The target was an HTH hxlR-type domain-containing protein from Actinomycetes.

Target sequence: MRVPLAGITAKVLAESLRSMEQDGAVVRTEYAENPPRVEYALTPLGRTLLGPMDAMCDWSRENLGSLLAARLEYERAER

Starting minibinder: PSKAMKELILAFIAEAEKQAKKKGGSPAAGVAIRLLTVLYLASDEFSDEQYLDRLEPFVDMLIVLLGEEPFKKIKERVEKMKKEVAAQ

Backbone model:
């Protein structure tokens, strides 16, 4: 799916999209329209990142309590 | 995914970037933000329910890493969207 880059979308995603374009994870397409239209899409390499994304979601669901506990203990020790 | 879902993901990414910068950078937050960008770009493959199932763990994790207060309104929007999807 191609995503238009304009307005708030451009402002929010600009840094991530630039980095991912450099790494070959997204492709940028510019269309000569009035006004000009820019779109982004995941490359095949970029789509492989859905796997790590799902793994991180699973990790978060299983370990969020431990993460919170560790964070609170750290903050207590910093006092 | 719905227009409302896309707006929610963008709002979350924007706030996460802002808060990560305040803390002088967070490598974990940086990774999470890039994975959320992947989720945003893969939009037509998922229903709103499937997007929420993936988005909510990221919101919860970033709240722990970056603090809850900046994300209160976003968390409320996530809960509202969950109720709307469950009512379908």
């Amino acid at each position: 799916m191609r995503v238009p880059l304009a307005g708030i979308t451009a402002k929010v995603l600009a840094e991530s999209l630039r980095s991912m374009e450099q790494d070959g994870a997204v492709v940028r397409t510019e269309y000569a329209e009035n006004p000009p239209r820019v779109e982004y899409a995941l490359t095949p390499l970029g789509r492989t990142l859905l796997g790590p994304m799902d793994a991180m979601c699973d990790w978060s669901r299983e370990n969020l309590g431990s993460l919170l506990a560790a964070r609170l203990e750290y903050e207590r020790a910093e006092r | 995914p719905s227009k409302a879902m896309k707006e929610l993901i963008l709002a979350f990414i924007a706030e996460a970037e802002k808060q990560a910068k305040k803390k002088g950078g967070s490598p974990a937050a940086g990774v999470a933000i890039r994975l959320l960008t992947v989720l945003y770009l893969a939009s037509d493959e998922f229903s709103d329910e499937q997007y929420l199932d993936r988005l909510e763990p990221f919101v919860d994790m970033l709240i722990v890493l970056l603090g809850e207060e900046p994300f209160k309104k976003i968390k409320e929007r996530v809960e509202k969207m969950k109720k709307e999807v469950a009512a379908q």

All structures and binding effects described here were computed, and none was tested by experiment.

The binder substitution Y40->I was predicted to leave binding about the same, so the starting design remained the current lead. The tyrosine, on helix 2, had rested against target T9 and L13, whereas isoleucine reached only L13. The contact with T9 appeared dispensable.

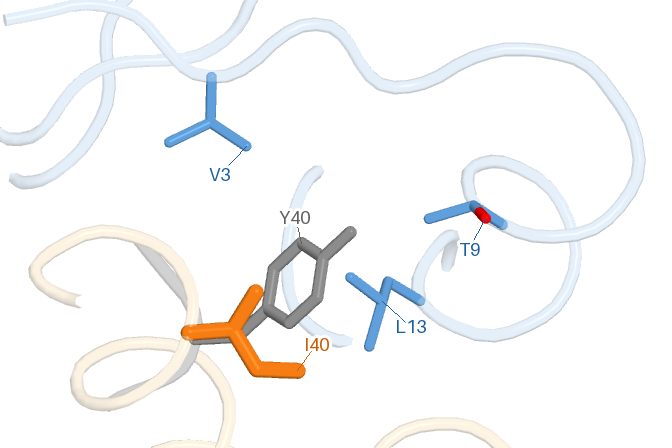
Y40->I with target V3, T9 and L13, showing the old side chain in gray, the new one in orange and target residues in blue. These views use one predicted model apiece and draw its polar contacts as dashes; some don't hold up in repeat predictions, and the text doesn't count them.

L35->F, also on helix 2, made no appreciable predicted difference and was not kept. Leucine had touched target M53 and M56; phenylalanine held M53 and traded M56 for P52. Binder F46 also lost target L50. The site seemed to accept a larger hydrophobic group without rewarding it.

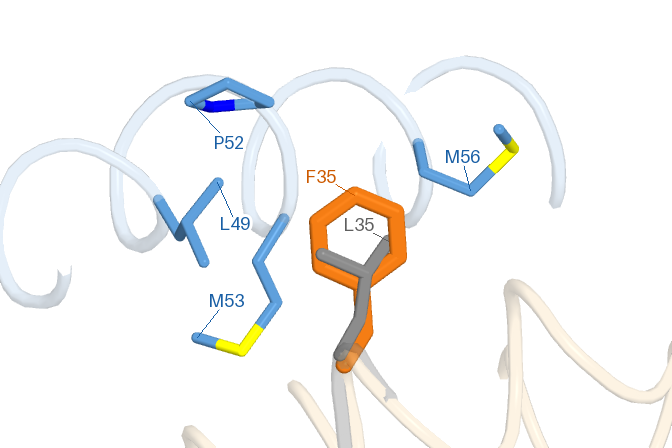
L35->F beside target P52, M53 and M56.

On helix 1, L10->Y left the mutant about as likely to bind as the current lead, by the model, and was set aside. Tyrosine preserved the leucine's contacts with target T9, V12 and L13 and added hydrogen bonding to the backbone of I8 and T9. That bonding may only have repaid the cost of taking the hydroxyl out of water.

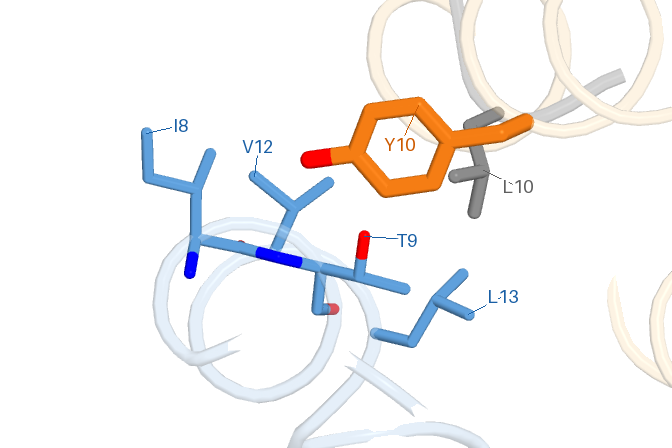
L10->Y with target I8, T9, V12 and L13.

V38->Y, on helix 2, was predicted to diminish binding and was dropped. Valine had nestled among target L42, L49 and L50. Tyrosine kept L42 and L49 but reached toward M20 and A25 in place of L50, and binder T37 lost target S16. A compact side chain probably fitted this leucine cluster better than a long ring with a polar tip.

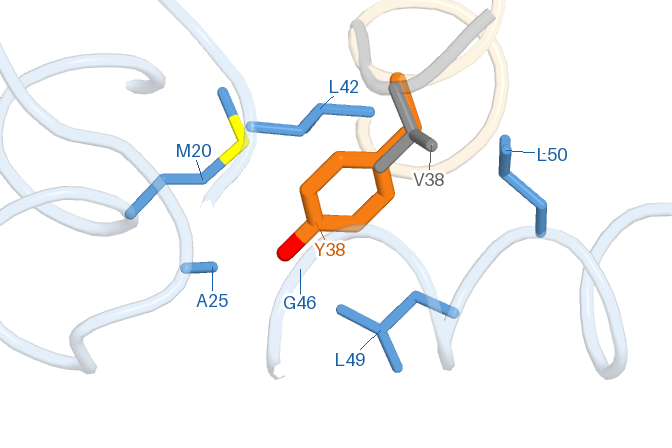
V38->Y among target M20, A25, L42, L49 and L50.

The L39->P mutant showed a predicted loss and was discarded. Proline still met target M53, as leucine had, but surrounding contacts rearranged: among other changes, binder L35 lost target M56 and binder T37 lost target M20. Proline lacks the amide hydrogen that a helix uses for backbone bonding, so it may have distorted helix 2.

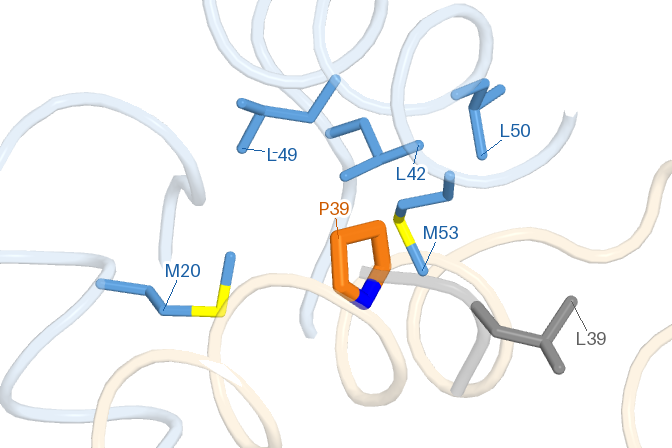
L39->P with target L42, L50 and M53, the old binder superimposed on the new pose.

R34->Y was predicted to boost binding, and this mutant became the current lead. The arginine on helix 2 had formed a hydrogen bond with target S19. Tyrosine bonded to target D23 instead and laid its ring against M20 and L49. The benefit plausibly came from covering hydrophobic surface while still satisfying a polar neighbor.

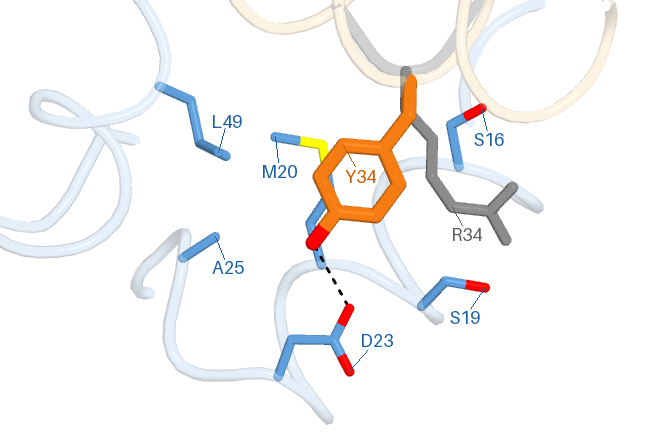
R34->Y with target S19, M20, D23 and L49.

With Y34 now in the binder, E17->F on helix 1 gave a predicted loss and was not retained. Glutamate had only grazed target V12 and S16, while phenylalanine lay against E15 and S16. Those polar side chains were probably poor partners for a nonpolar ring, despite the closer contact.

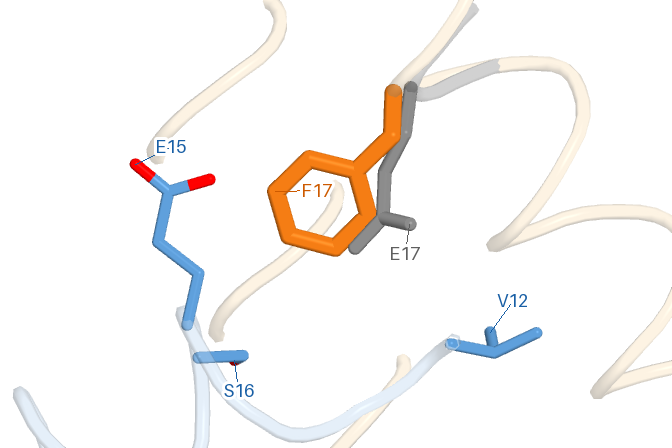
E17->F near target V12, E15 and S16.

L35->D made the design far less likely to bind, by the model, and the current lead stood. Leucine had spanned target M53 and M56, but aspartate touched only M53. Beyond shortening the side chain, the substitution put a charge against methionine, where shedding its water was likely to be costly.

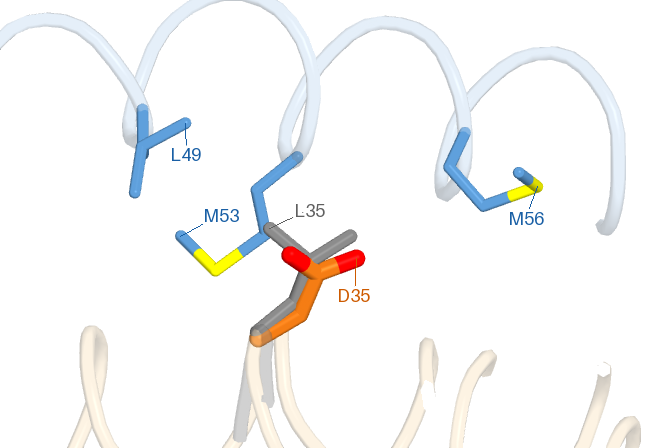
L35->D beside target L49, M53 and M56.

For T37->F on helix 2, predicted binding was essentially unchanged, and threonine stayed. It had contacted target S16 and M20, and phenylalanine extended that footprint to L13 and L17. However, binder I13 and A14 lost target V12, and binder Y40 lost target T9, so the changes may have offset one another.

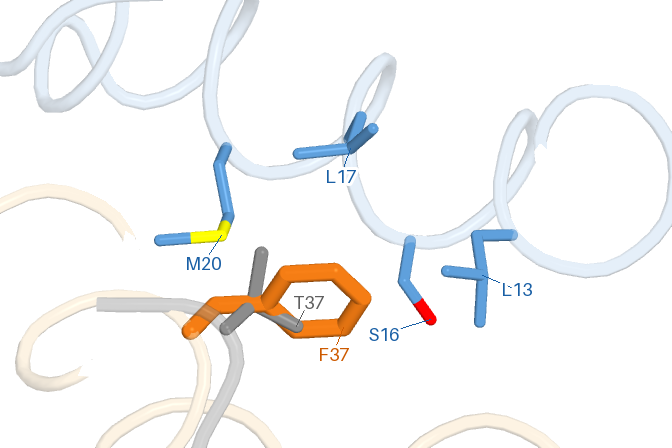
T37->F with target L13, S16, L17 and M20.

On helix 3, V64->K was predicted to diminish binding and was dropped. Valine had sat against target L64 and L68, with a backbone hydrogen bond to R71. Lysine kept only the L68 contact and brought its positive charge close to R71, while binder P57 lost its backbone hydrogen bond to target S60. Charge repulsion and a poorer hydrophobic fit were both plausible causes.

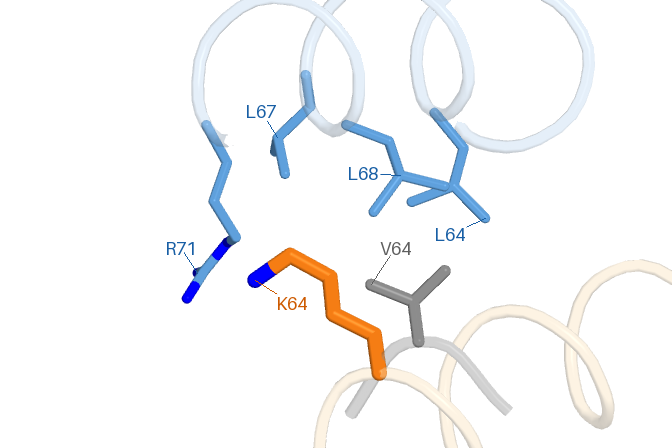
V64->K with target L64, L67, L68 and R71.

L35->A produced a predicted loss and was not carried forward. Alanine retained target M53 but fell short of M56, which binder V31 now touched. The penalty was milder than with aspartate, and phenylalanine had been tolerated. Together, these mutants suggested that position 35 needed hydrophobic bulk and that a negative charge added a further cost.

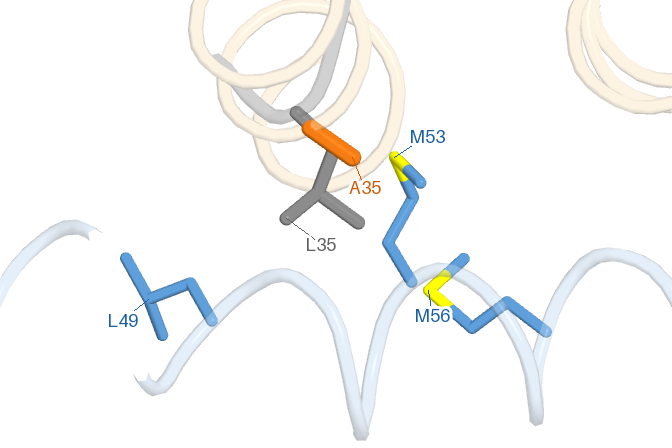
L35->A beside target L49, M53 and M56.

T37->Y brought a predicted gain and joined Y34 in the current lead. Tyrosine added target L13 and L17 to the threonine's contacts with S16 and M20. Elsewhere, binder L41 gained target Y40 and binder L65 formed a backbone hydrogen bond to target R71, while helix 1 gave up contacts with target T9 and V12. Phenylalanine at 37 had reached the same residues without a gain, which pointed to the hydroxyl. No hydrogen bond from it appeared in this model, however, so the contacts left the difference unexplained.

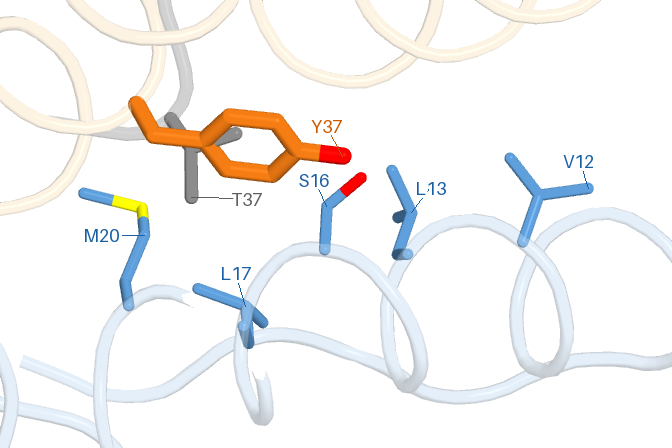
T37->Y with target L13, S16, L17 and M20.

The helix 3 substitution D53->Q was predicted to be neutral and was not adopted. Glutamine preserved the backbone hydrogen bond to target R61 but, being uncharged, gave up the aspartate's salt bridge to it. That ion pair apparently contributed little, as is common where water competes for both charges.

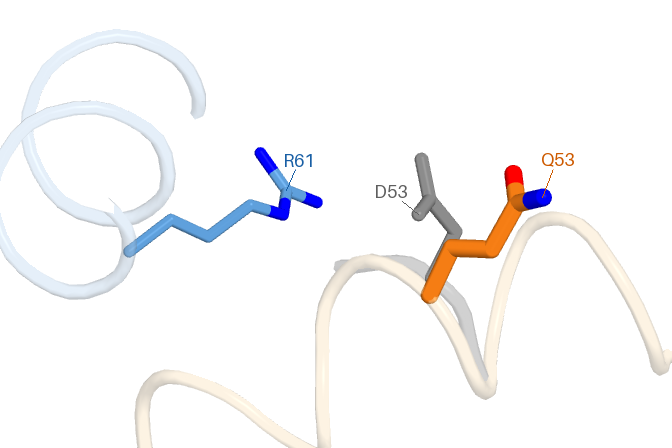
D53->Q next to target R61.

F46->I, in the loop between helices 2 and 3, left the mutant less likely to bind, by the model, so phenylalanine stayed. Neither residue made a consistent target contact in this background. Binder D53 lost its salt bridge to target R61, but D53->Q had suggested that this mattered little. Direct contacts gave no clear explanation; the ring may have supported the binder's own fold.

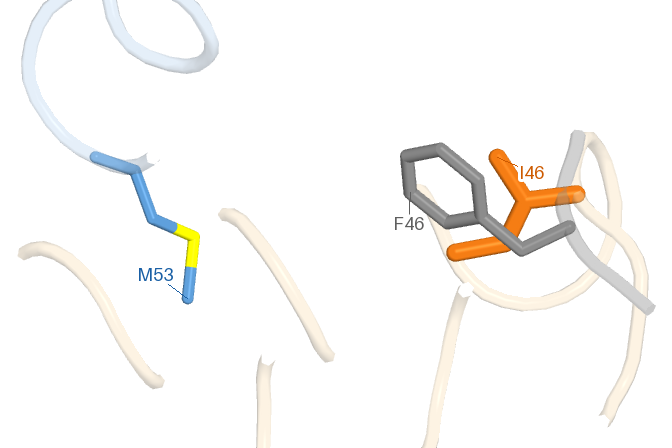
F46->I with target M53.

Predicted binding held steady with D60->G on helix 3, and the current lead was unchanged. Aspartate had leaned on target L64, which glycine hardly reached, and binder A42 picked up target L50. A carboxylate beside a leucine probably offered little to lose.

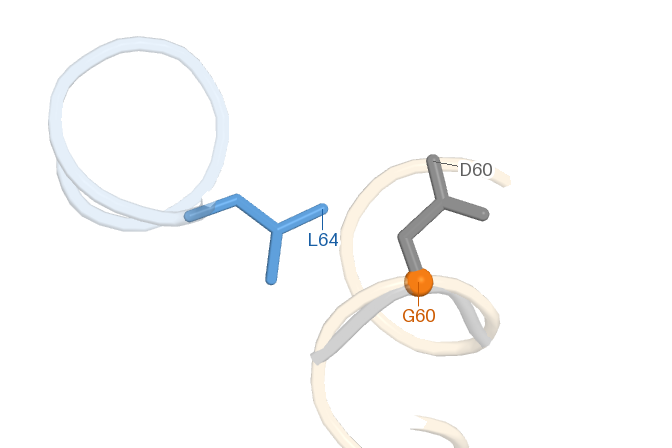
D60->G next to target L64.

Y40->F yielded neither a predicted gain nor a loss and was set aside. In the current lead, binder Y40 had no persistent target partner. Phenylalanine met target V3 and L5, and binder L41 also reached V3. As with isoleucine earlier, exchanging one large side chain for another here seemed to matter little.

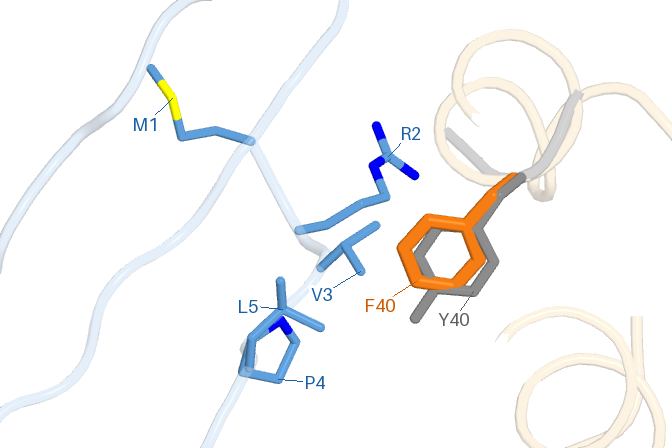
Y40->F near target V3, P4 and L5.

The P57->A mutant was about as likely to bind as the current lead, by the model, and was not kept. Proline, on helix 3, had touched target C57 and R61 and made a backbone hydrogen bond to S60; alanine retained only C57. Binder D53 also lost its bonds to target R61. Alanine's preference for helices may have compensated, since the contacts alone did not explain the result.

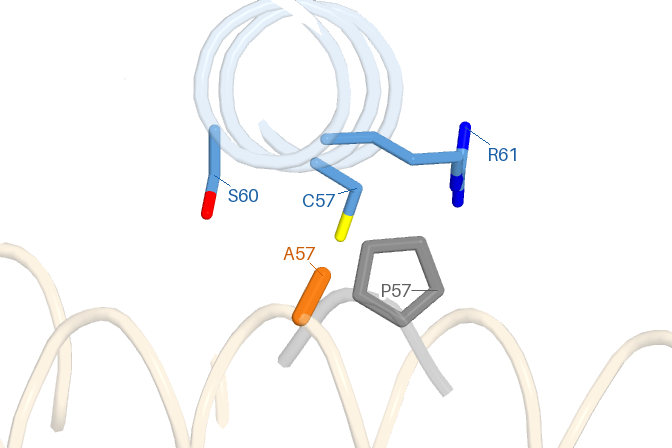
P57->A with target C57, S60 and R61.

A28->L, early in helix 2, was predicted to boost binding and was added to the current lead. Alanine had made no lasting target contact, whereas leucine reached target W59. Covering part of that broad aromatic ring with a nonpolar side chain probably outweighed the loss of contact between binder Y34 and target L49.

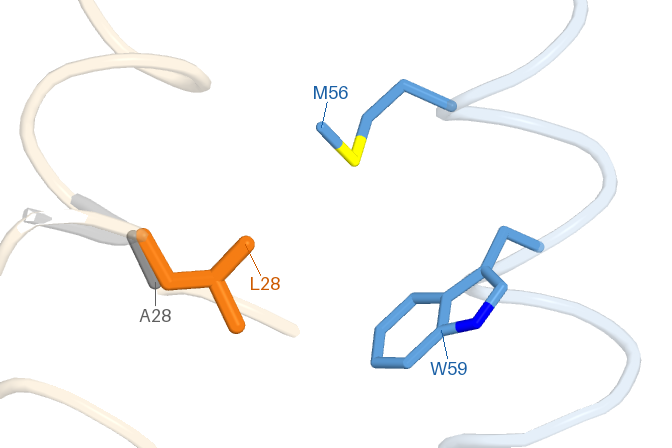
A28->L beside target M56 and W59.

L41->A on helix 2 had no clear predicted effect, and leucine was retained. It had contacted target Y40 and L42; alanine kept both and also touched target A41. Binder Y40 gained target Y40, while binder V38 lost target L50. The surfaces seemed able to close around a smaller residue here.

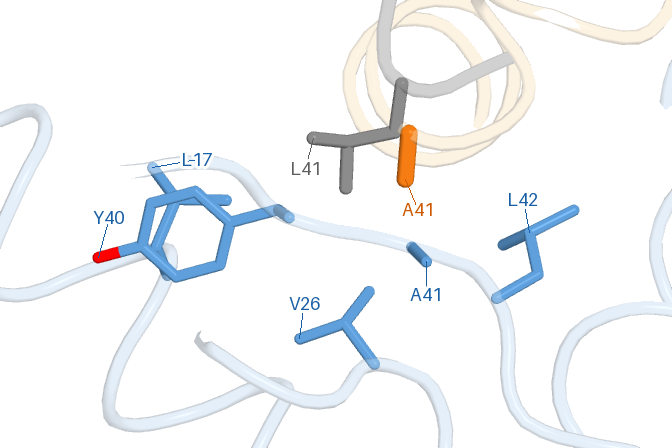
Binder L41->A with target Y40, A41 and L42.

The best design overall carried A28->L/R34->Y/T37->Y. By the model, it was far more likely to bind than the starting design, and its interface was predicted with confidence.

Final sequence: PSKAMKELILAFIAEAEKQAKKKGGSPLAGVAIYLLYVLYLASDEFSDEQYLDRLEPFVDMLIVLLGEEPFKKIKERVEKMKKEVAAQ

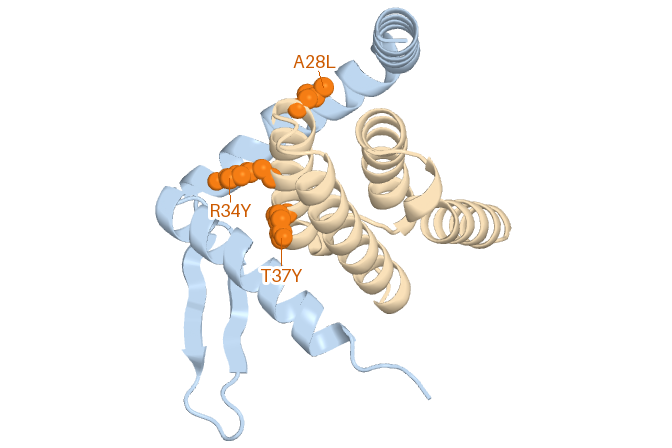
The whole final complex, with the target in pale blue, the binder in pale orange and the side chains from A28->L/R34->Y/T37->Y as orange spheres.

The predictions favored a mostly hydrophobic face carried by binder helices 2 and 3. On helix 2, they preferred a leucine at 28 long enough to reach target W59, a tyrosine at 34 that covered target M20 and hydrogen bonded to D23, and a tyrosine at 37 lying across target L13, S16, L17 and M20. Position 35 called for a sizable nonpolar residue, leucine or phenylalanine, against target M53, and position 38 for a compact one among target L42, L49 and L50. On helix 3, valine was favored over lysine at 64, beside target L64, L67 and L68. Binder R54, F58, M61 and L65 also lined the modeled interface, as did E45, but were never varied.

Binder positions 10, 40, 41, 53, 57 and 60 tolerated the substitutions tried, and an added contact or hydrogen bond did not by itself ensure a predicted gain. The predictions argued against a small or acidic residue at 35, a bulky ring at 38, proline at 39, a nonpolar ring at 17 facing target E15 and S16, and positive charge near target R71. They also favored keeping binder F46, even where it had no direct hold on the target.